The target is the DUF4232 domain-containing protein of Acidipropionibacterium acidipropionici.

Target sequence: MISRSSTRTRHSARVVAAAGHMGYQIRFQNTSGSPCTLQGYPGVSAVGHDNGTQLGKAAYRSGEKGSRVTLIPNASAYATIFAVNIGDGGGPLGSECKVGKADGWRIYPPGETHAAYVAQKGMKACTSKSDWLQIGPVHPGS

Starting nanobody, numbered sequentially along the chain: QVQLQESGGGLVQPGGSLRLSCAASGTSFRILVLGWYRQAPGKERELVASITITGYTKYAESVEGRFTISRDNVKNTLYLQMNSLKPEDTAMYYCRDEFLGSWGQGTQVTVSS

The two are predicted to dock like this:
């Protein structure tokens, strides 16, 4: 999240799992006292082993980049993680997806080099080089 | 949002062939993981074939060797070539975007003498 000053502000990120859907919503909240902007795509990877080890490939970008989002203090922007339903055996990806246990997400806000970790127990991931994850652009709420 | 429209279904005799098409719009086709599913009367919808971004394919055991999935990223179209059709292949066939879980409206395939 970029403020109007030259100072970078770390974002809070929140992943919301929707029941019965394969999408996960990331919420980025401006926790600073000044307006800031976001534009583009978060970096997203599944992680495992309770130590931040990246499992498989990072999500690739999907959808149009979208407009710059300006956030006043405490306002939020959102992005969606799309994942193939891989089940226990890779689902539609078959043997290209070597399924393993994950413990959550590593998320970089757009254009930033510091990640947030968001726990999600019981999560499965492709640990191989298959393209099983997409990340959509940041957009305003609802 | 992706919008999916199937076509190419119909009535065919056992041993015949059909080619199903699924036209996609509303997003970049080449970055989709796509699948064909079918639902016979009174049965659950089942995966028939799928294709990844890189072209890796997977088939249900019941159709392997007879059906071929392919994609044309220029025409934004997913295909299912169905050869050596059997009465048990009779079903409504759907294409699906595996990221959003979006479905097409379906196209009926009926294999009957």
């Amino acid at each position: 999240m970029i403020s109007r000053s030259s100072t970078r502000t770390r974002h809070s990120a929140r992943v919301v799992a929707a029941a019965g859907h394969m999408g996960y919503q990331i919420r980025f909240q401006n926790t600073s006292g000044s307006p800031c902007t976001l534009q583009g795509y978060p970096g997203v990877s599944a992680v495992g082993h309770d130590n931040g080890t990246q499992l498989g490939k990072a999500a690739y970008r999907s959808g149009e980049k979208g407009s710059r989002v300006t956030l006043i203090p405490n306002a939020s922007a959102y992005a969606t993680i799309f994942a193939v339903n891989i089940g226990d055996g890779g689902g539609p990806l078959g043997s290209e997806c070597k399924v393993g246990k994950a413990d959550g997400w590593r998320i970089y806000p757009p254009g930033e080099t510091h990640a947030a970790y968001v726990a999600q127990k019981g999560m499965k991931a492709c640990t191989s080089k298959s393209d099983w994850l997409q990340i959509g652009p940041v957009h305003p709420g609802s | 949002q992706v919008q999916l429209q199937e076509s190419g279904g119909g009535l065919v005799q056992p041993g015949g062939s059909l080619r199903l098409s699924c036209a996609a719009s509303g997003t970049s086709f080449r970055i989709l993981v796509l699948g064909w599913y079918r639902q016979a009367p009174g049965k659950e919808r089942e995966l028939v074939a799928s294709i990844t971004i890189t072209g890796y394919t997977k088939y249900a055991e019941s159709v392997e060797g007879r059906f071929t999935i392919s994609r044309d990223n220029v025409k934004n179209t997913l295909y299912l070539q169905m050869n050596s059709l059997k009465p048990e292949d009779t079903a409504m066939y759907y294409c699906r975007d595996e990221f959003l879980g979006s479905w097409g409206q379906g196209t009926q395939v009926t294999v009957s003498s």

All structures and binding outcomes here are predictions from modeled target–binder complexes, not measurements.

The binder mutations I31W in CDR1 and F99T in CDR3 are worth a look, because they are predicted to impair binding. One adds a bulky ring and the other removes one. Neither this candidate nor the starting design docks convincingly, so contacts cannot explain the loss. The starting design remains the current lead.

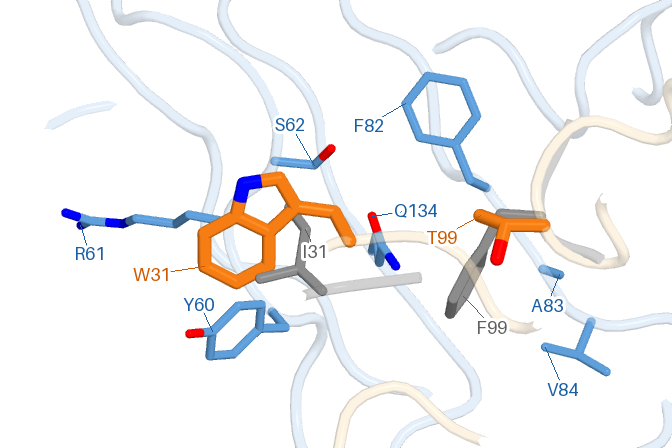
I31W and F99T near target Y60, F82 and Q134, with old side chains in gray, new ones in orange and target residues in blue. Dashes in these pictures mark polar contacts in a single prediction; the text follows the consensus of the predictions, so the two can differ.

Under Y56V in CDR2 and E98Q in CDR3, predicted binding is about the same. The binder gives up an aromatic ring and a negative charge, but its placement stays uncertain, and the two effects could be small or could cancel. Neither mutation is kept.

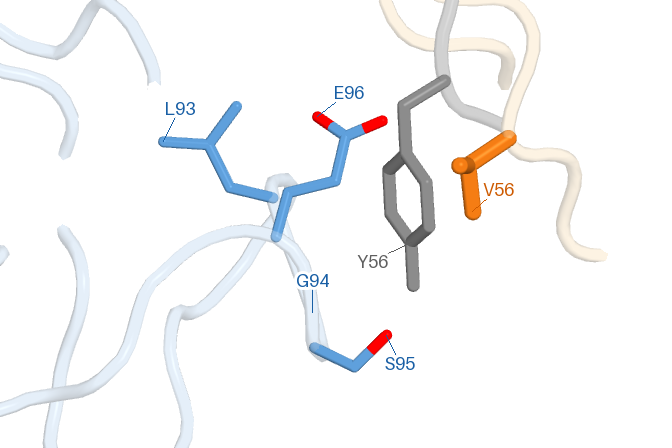
Y56V with target L93, G94, S95 and E96.

Modeled binding, given T52W in CDR2 and F99M, drops. Tryptophan needs far more room than threonine, and methionine replaces a flat ring with a flexible chain. With no reliable complex to inspect, the cause is unclear, and the current lead stands.

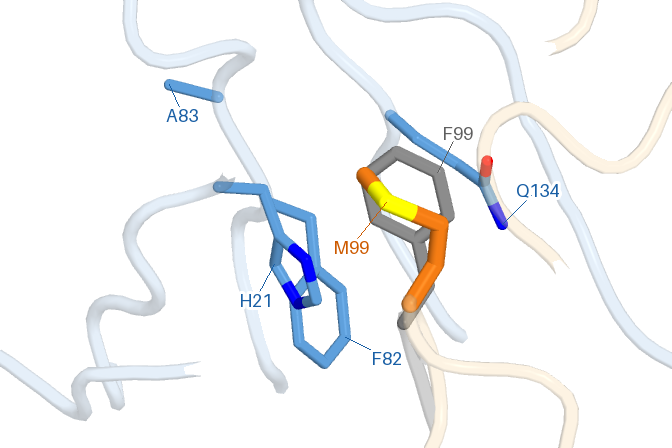
F99M with target H21, F82 and Q134, the old binder laid onto the new pose.

V33A in CDR1 together with F99Y deserves attention, because the pair is expected to weaken binding. This candidate trims one hydrophobic side chain and adds a hydroxyl to another. Its docking is again too uncertain to assign blame, and it is set aside.

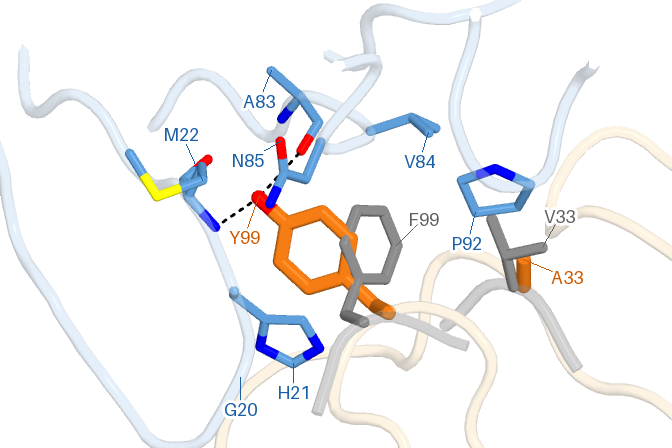
V33A and F99Y with target M22, V84 and P92, the old binder laid onto the new pose.

Under Y56L and the CDR3 mutation L100D, computed binding is worse. Aspartate puts a charge in place of a hydrophobic group, which would be costly if that position were buried, though no dependable contacts test the idea. The current lead is unchanged.

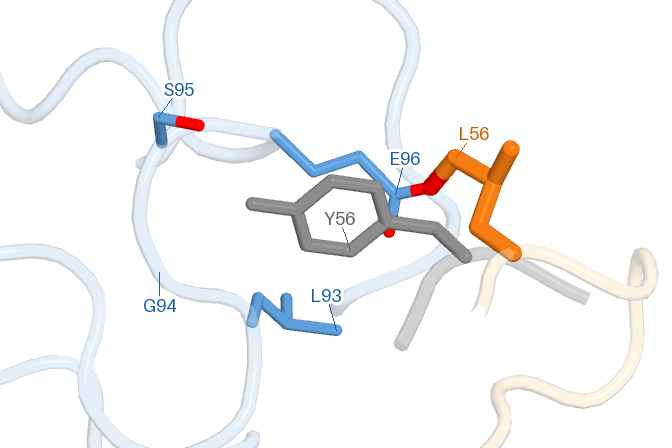
Y56L with target L93, G94, S95 and E96.

Predicted binding, given T54S and Y56F in CDR2, falls. Both mutations are conservative, removing a methyl and a hydroxyl respectively. The model cannot place this candidate firmly either, so the loss goes unexplained and both are discarded.

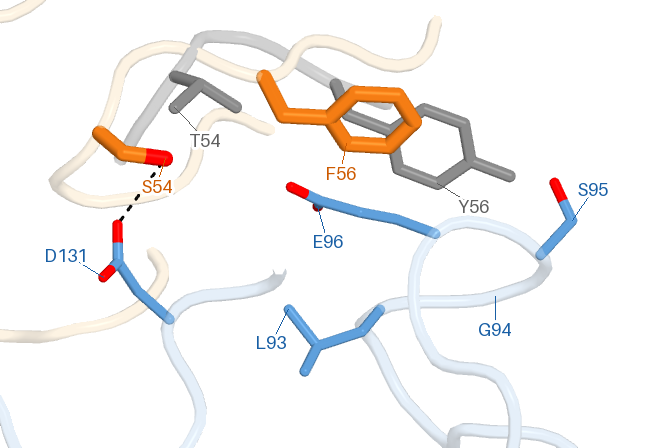
T54S and Y56F with target L93, E96 and D131.

R30K in CDR1 with Y56G merits a look, because the combination is predicted to improve binding. The binder now settles into a credible pose, in which its K30 has no consistent partner and its G56 only grazes target E96.

Since neither residue does much directly, the benefit may be indirect. Glycine removes bulk and allows backbone turns that valine, leucine and phenylalanine disfavor, although it is not tested apart from R30K. This candidate becomes the current lead.

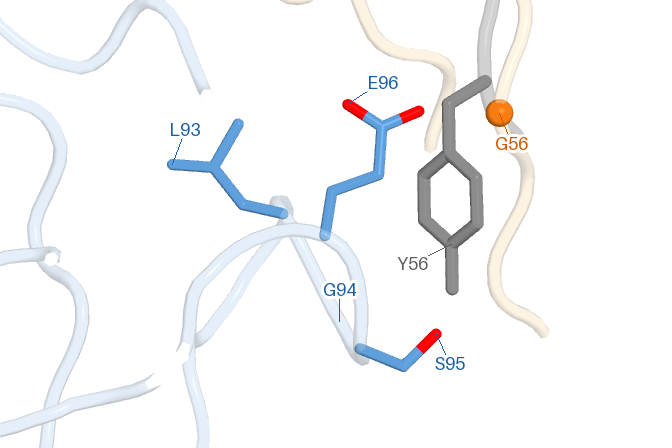
Y56G with target L93, G94, S95 and E96.

Under I53P in CDR2, E98D and F99V, modeled binding is much worse. In the current lead, binder I53 rests against target D131, and binder E98 against target V84 and P92. Binder F99 sits in a largely hydrophobic patch formed by target F82, V84, W132, L133 and Q134.

The candidate loses that defined pose and is dropped. Valine probably covers too little of the patch, but the shorter aspartate and the rigid proline may also contribute.

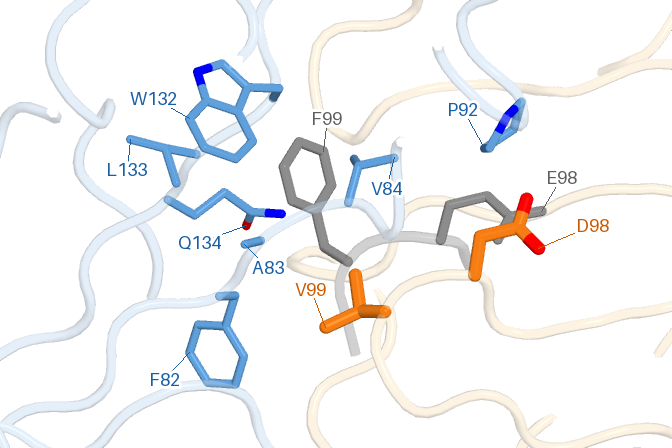
E98D and F99V with target F82, V84, P92 and W132.

Expected binding, given I31Q and the CDR2 mutation K58F, rises. Binder I31 lies against target Y60 and hydrogen bonds through its backbone to target Q134. Glutamine keeps both interactions and adds a bond from its backbone to Y60. Binder position 58 trades a hydrogen bond to the backbone of target G91 for light contact with target P92 and G94.

Because the added bond uses the main chain, the gain may reflect a better-seated CDR1 more than the glutamine amide itself. Both mutations join the current lead.

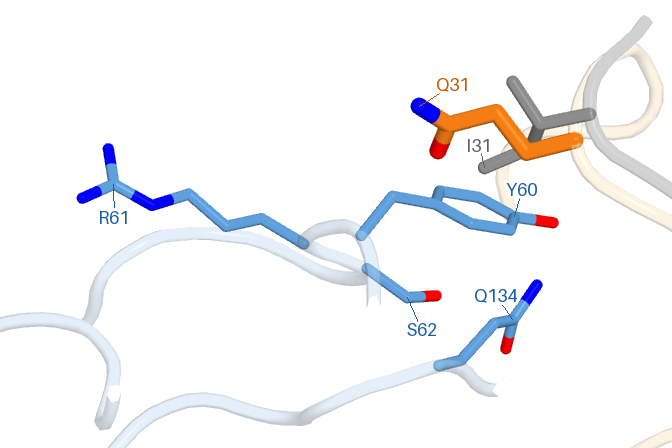
I31Q with target Y60, R61, S62 and Q134.

The reversion Q31I, paired with S50I in CDR2, is worth examining, because it is predicted to impair binding severely. The current lead has the backbone bonds of Q31, while its S50 nestles against target P92 and hydrogen bonds to that residue's backbone. The candidate has no trustworthy pose.

Isoleucine at 31 has already supported docking, so suspicion falls on position 50, where isoleucine is larger than serine and lacks its hydroxyl. Neither mutation is retained.

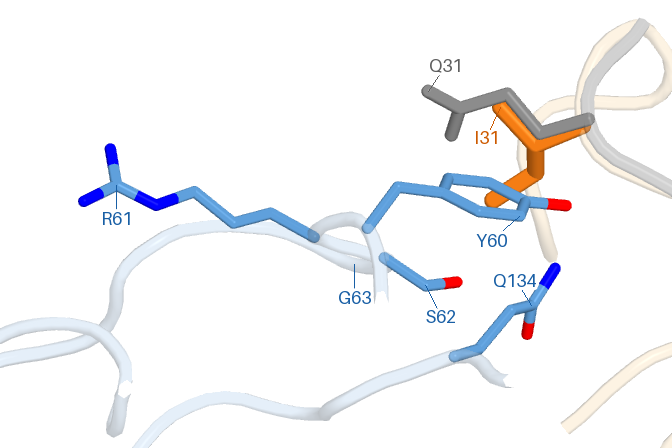
Q31I with target Y60, S62 and Q134, the variant laid onto the earlier design's pose.

Under F58Y and F99Y, computed binding is better. Binder position 58 loses its faint contact with target P92 and G94. Binder Y99 no longer meets target Y60, but stays against target F82, V84, W132, L133 and Q134 and gains a hydrogen bond to the backbone of target D131.

The ring plausibly preserves the packing while the hydroxyl finds a polar partner. F99Y also appeared in a losing candidate with V33A, so any benefit may depend on context. Both tyrosines are carried forward.

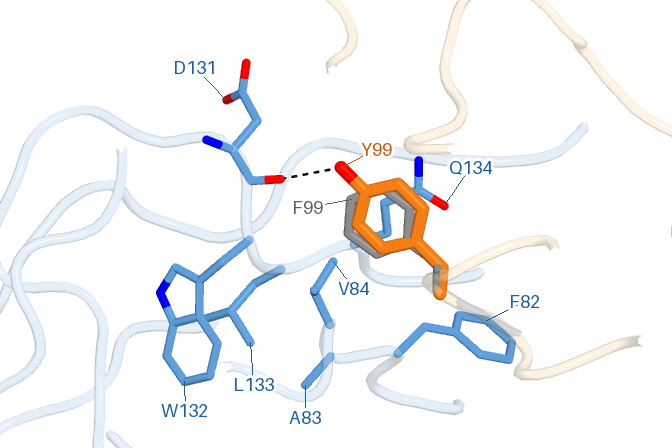
F99Y with target F82, V84, D131 and W132.

Predicted binding, given S50V and E98I, drops sharply. In the current lead both binder residues touch target P92, with S50 bonding to its backbone and E98 also reaching target V84. The candidate no longer docks reliably and is rejected.

Hydrophobic neighbors do not guarantee that a hydrophobic replacement will fit. Valine, like isoleucine, cannot supply the serine's hydrogen bond, and branching at position 98 may fit less well than glutamate's flexible chain.

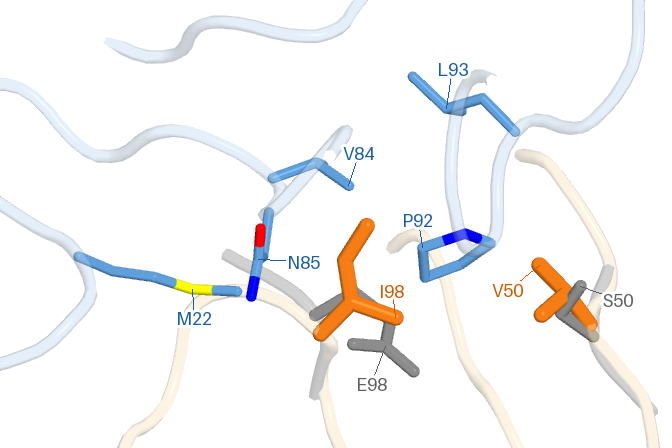
S50V and E98I with target V84, P92 and L93, the variant laid onto the earlier design's pose.

G56Q, E98Y and Y99F are worth considering, because together they are predicted to weaken binding greatly. Binder G56 had been skimming target E96, E98 lying against target V84 and P92, and Y99 bonding to the backbone of target D131. No clear pose survives.

Phenylalanine at 99 has docked well before, so added bulk at 56 or 98 is the likelier cause. The current lead stays.

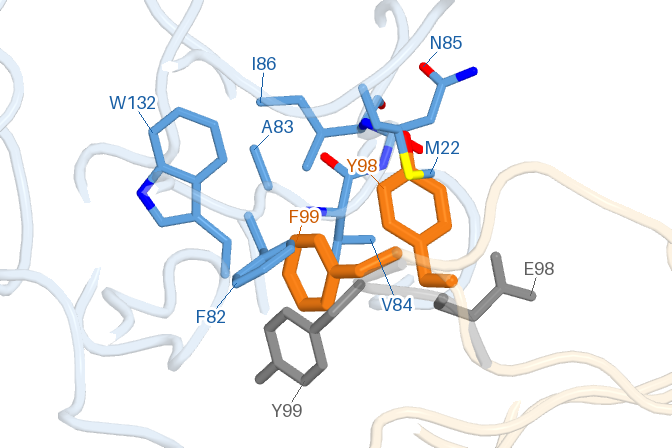
E98Y and Y99F with target F82, V84 and W132, the variant laid onto the earlier design's pose.

Under T54S and the CDR3 mutation G101S, modeled binding is stronger. Binder position 54 goes from brushing target E96 to hydrogen bonding with it. Binder position 101 exchanges a glancing contact with target M22 for a hydrogen bond to the backbone of target H21.

Small hydroxyl side chains seem to suit these edges of the site. T54S was part of a loss alongside Y56F, however, so it is no sure gain alone. Both serines enter the current lead.

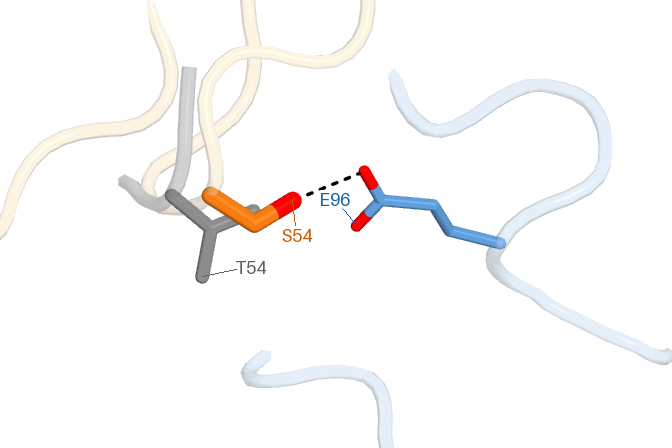
T54S with target E96.

Expected binding, given Q31I, L32D in CDR1 and Y99F, rises. Binder L32 had no stable partner, whereas D32 lies against target Y60 and hydrogen bonds to it. Binder position 31 loses its bond to target Q134. Binder F99 gives up the bond to target D131, but keeps the hydrophobic patch and regains target Y60.

The pose also shifts. Binder F29 now meets target S62, G63 and F82, while binder V33 leaves target V84 and binder T52 parts from target L93 and E96. A carboxylate pairs well with a tyrosine hydroxyl, so D32 may anchor the new arrangement, though it is not tested alone. All three mutations are kept.

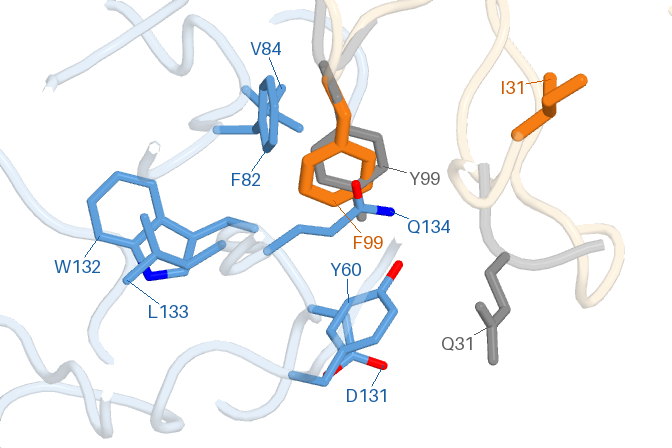
Q31I and Y99F with target Y60, F82, D131 and Q134.

K30R, Y58D and F99L are worth a look, because they are predicted to impair binding heavily. In the current lead, binder K30 lies along target Y60 and S62, bonds to the backbone of target R61, and bonds through its own backbone to S62. Binder Y58 covers target G94, and binder F99 occupies the hydrophobic patch.

The candidate cannot be placed with confidence and is not kept. Losing two rings probably costs packing, and arginine may not reproduce the lysine's bonding geometry, but the effects cannot be separated.

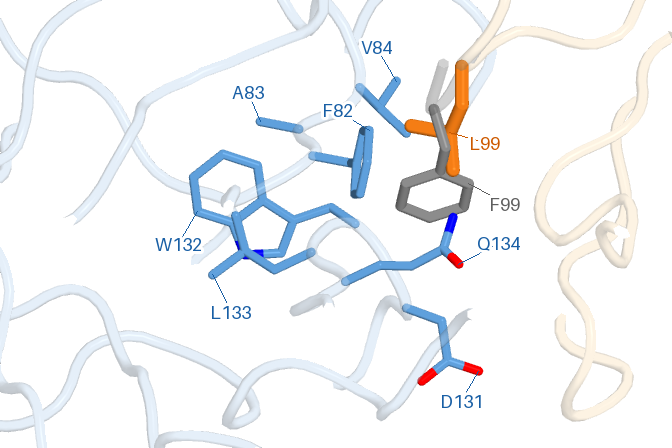
F99L with target F82, V84, W132 and L133.

The best design overall is the candidate that introduced D32: QVQLQESGGGLVQPGGSLRLSCAASGTSFKIDVLGWYRQAPGKERELVASITISGGTYYAESVEGRFTISRDNVKNTLYLQMNSLKPEDTAMYYCRDEFLSSWGQGTQVTVSS

It differs from the start by R30K, L32D, T54S, Y56G, K58Y and G101S. It is predicted to bind far better, with a confidently modeled interface.

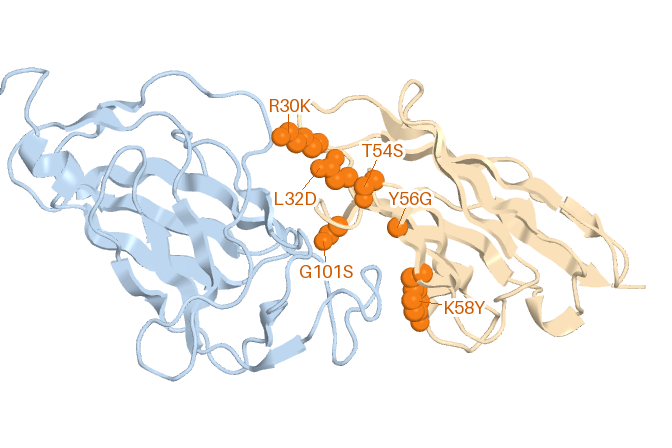
The whole final complex, with the target in pale blue, the binder in pale orange and side chains that differ from the start as orange spheres.

The predictions favor an aromatic ring at binder position 99, set against target strand residues F82, L133 and Q134 and nearby V84 and W132, with binder L100 also covering F82. Phenylalanine and tyrosine both serve, whereas every candidate with a nonaromatic residue there fares worse. Along the target loop from Y60 to E64, they favor a CDR1 offering the ring of F29 and polar bonds from K30 and D32.

At the target loop from P92 to G94, the models favor a small hydrogen-bonding serine at binder position 50 and glutamate at 98, with packing from binder V33, Y58 and framework L47. The serines at 54 and 101 are less certain, since their bonds do not persist in the final model. Mutations were always combined, so the cautions are inferences too: avoid branched hydrophobic residues at 50, shortening or bulking up E98, large side chains at 56, and removing the ring at 99.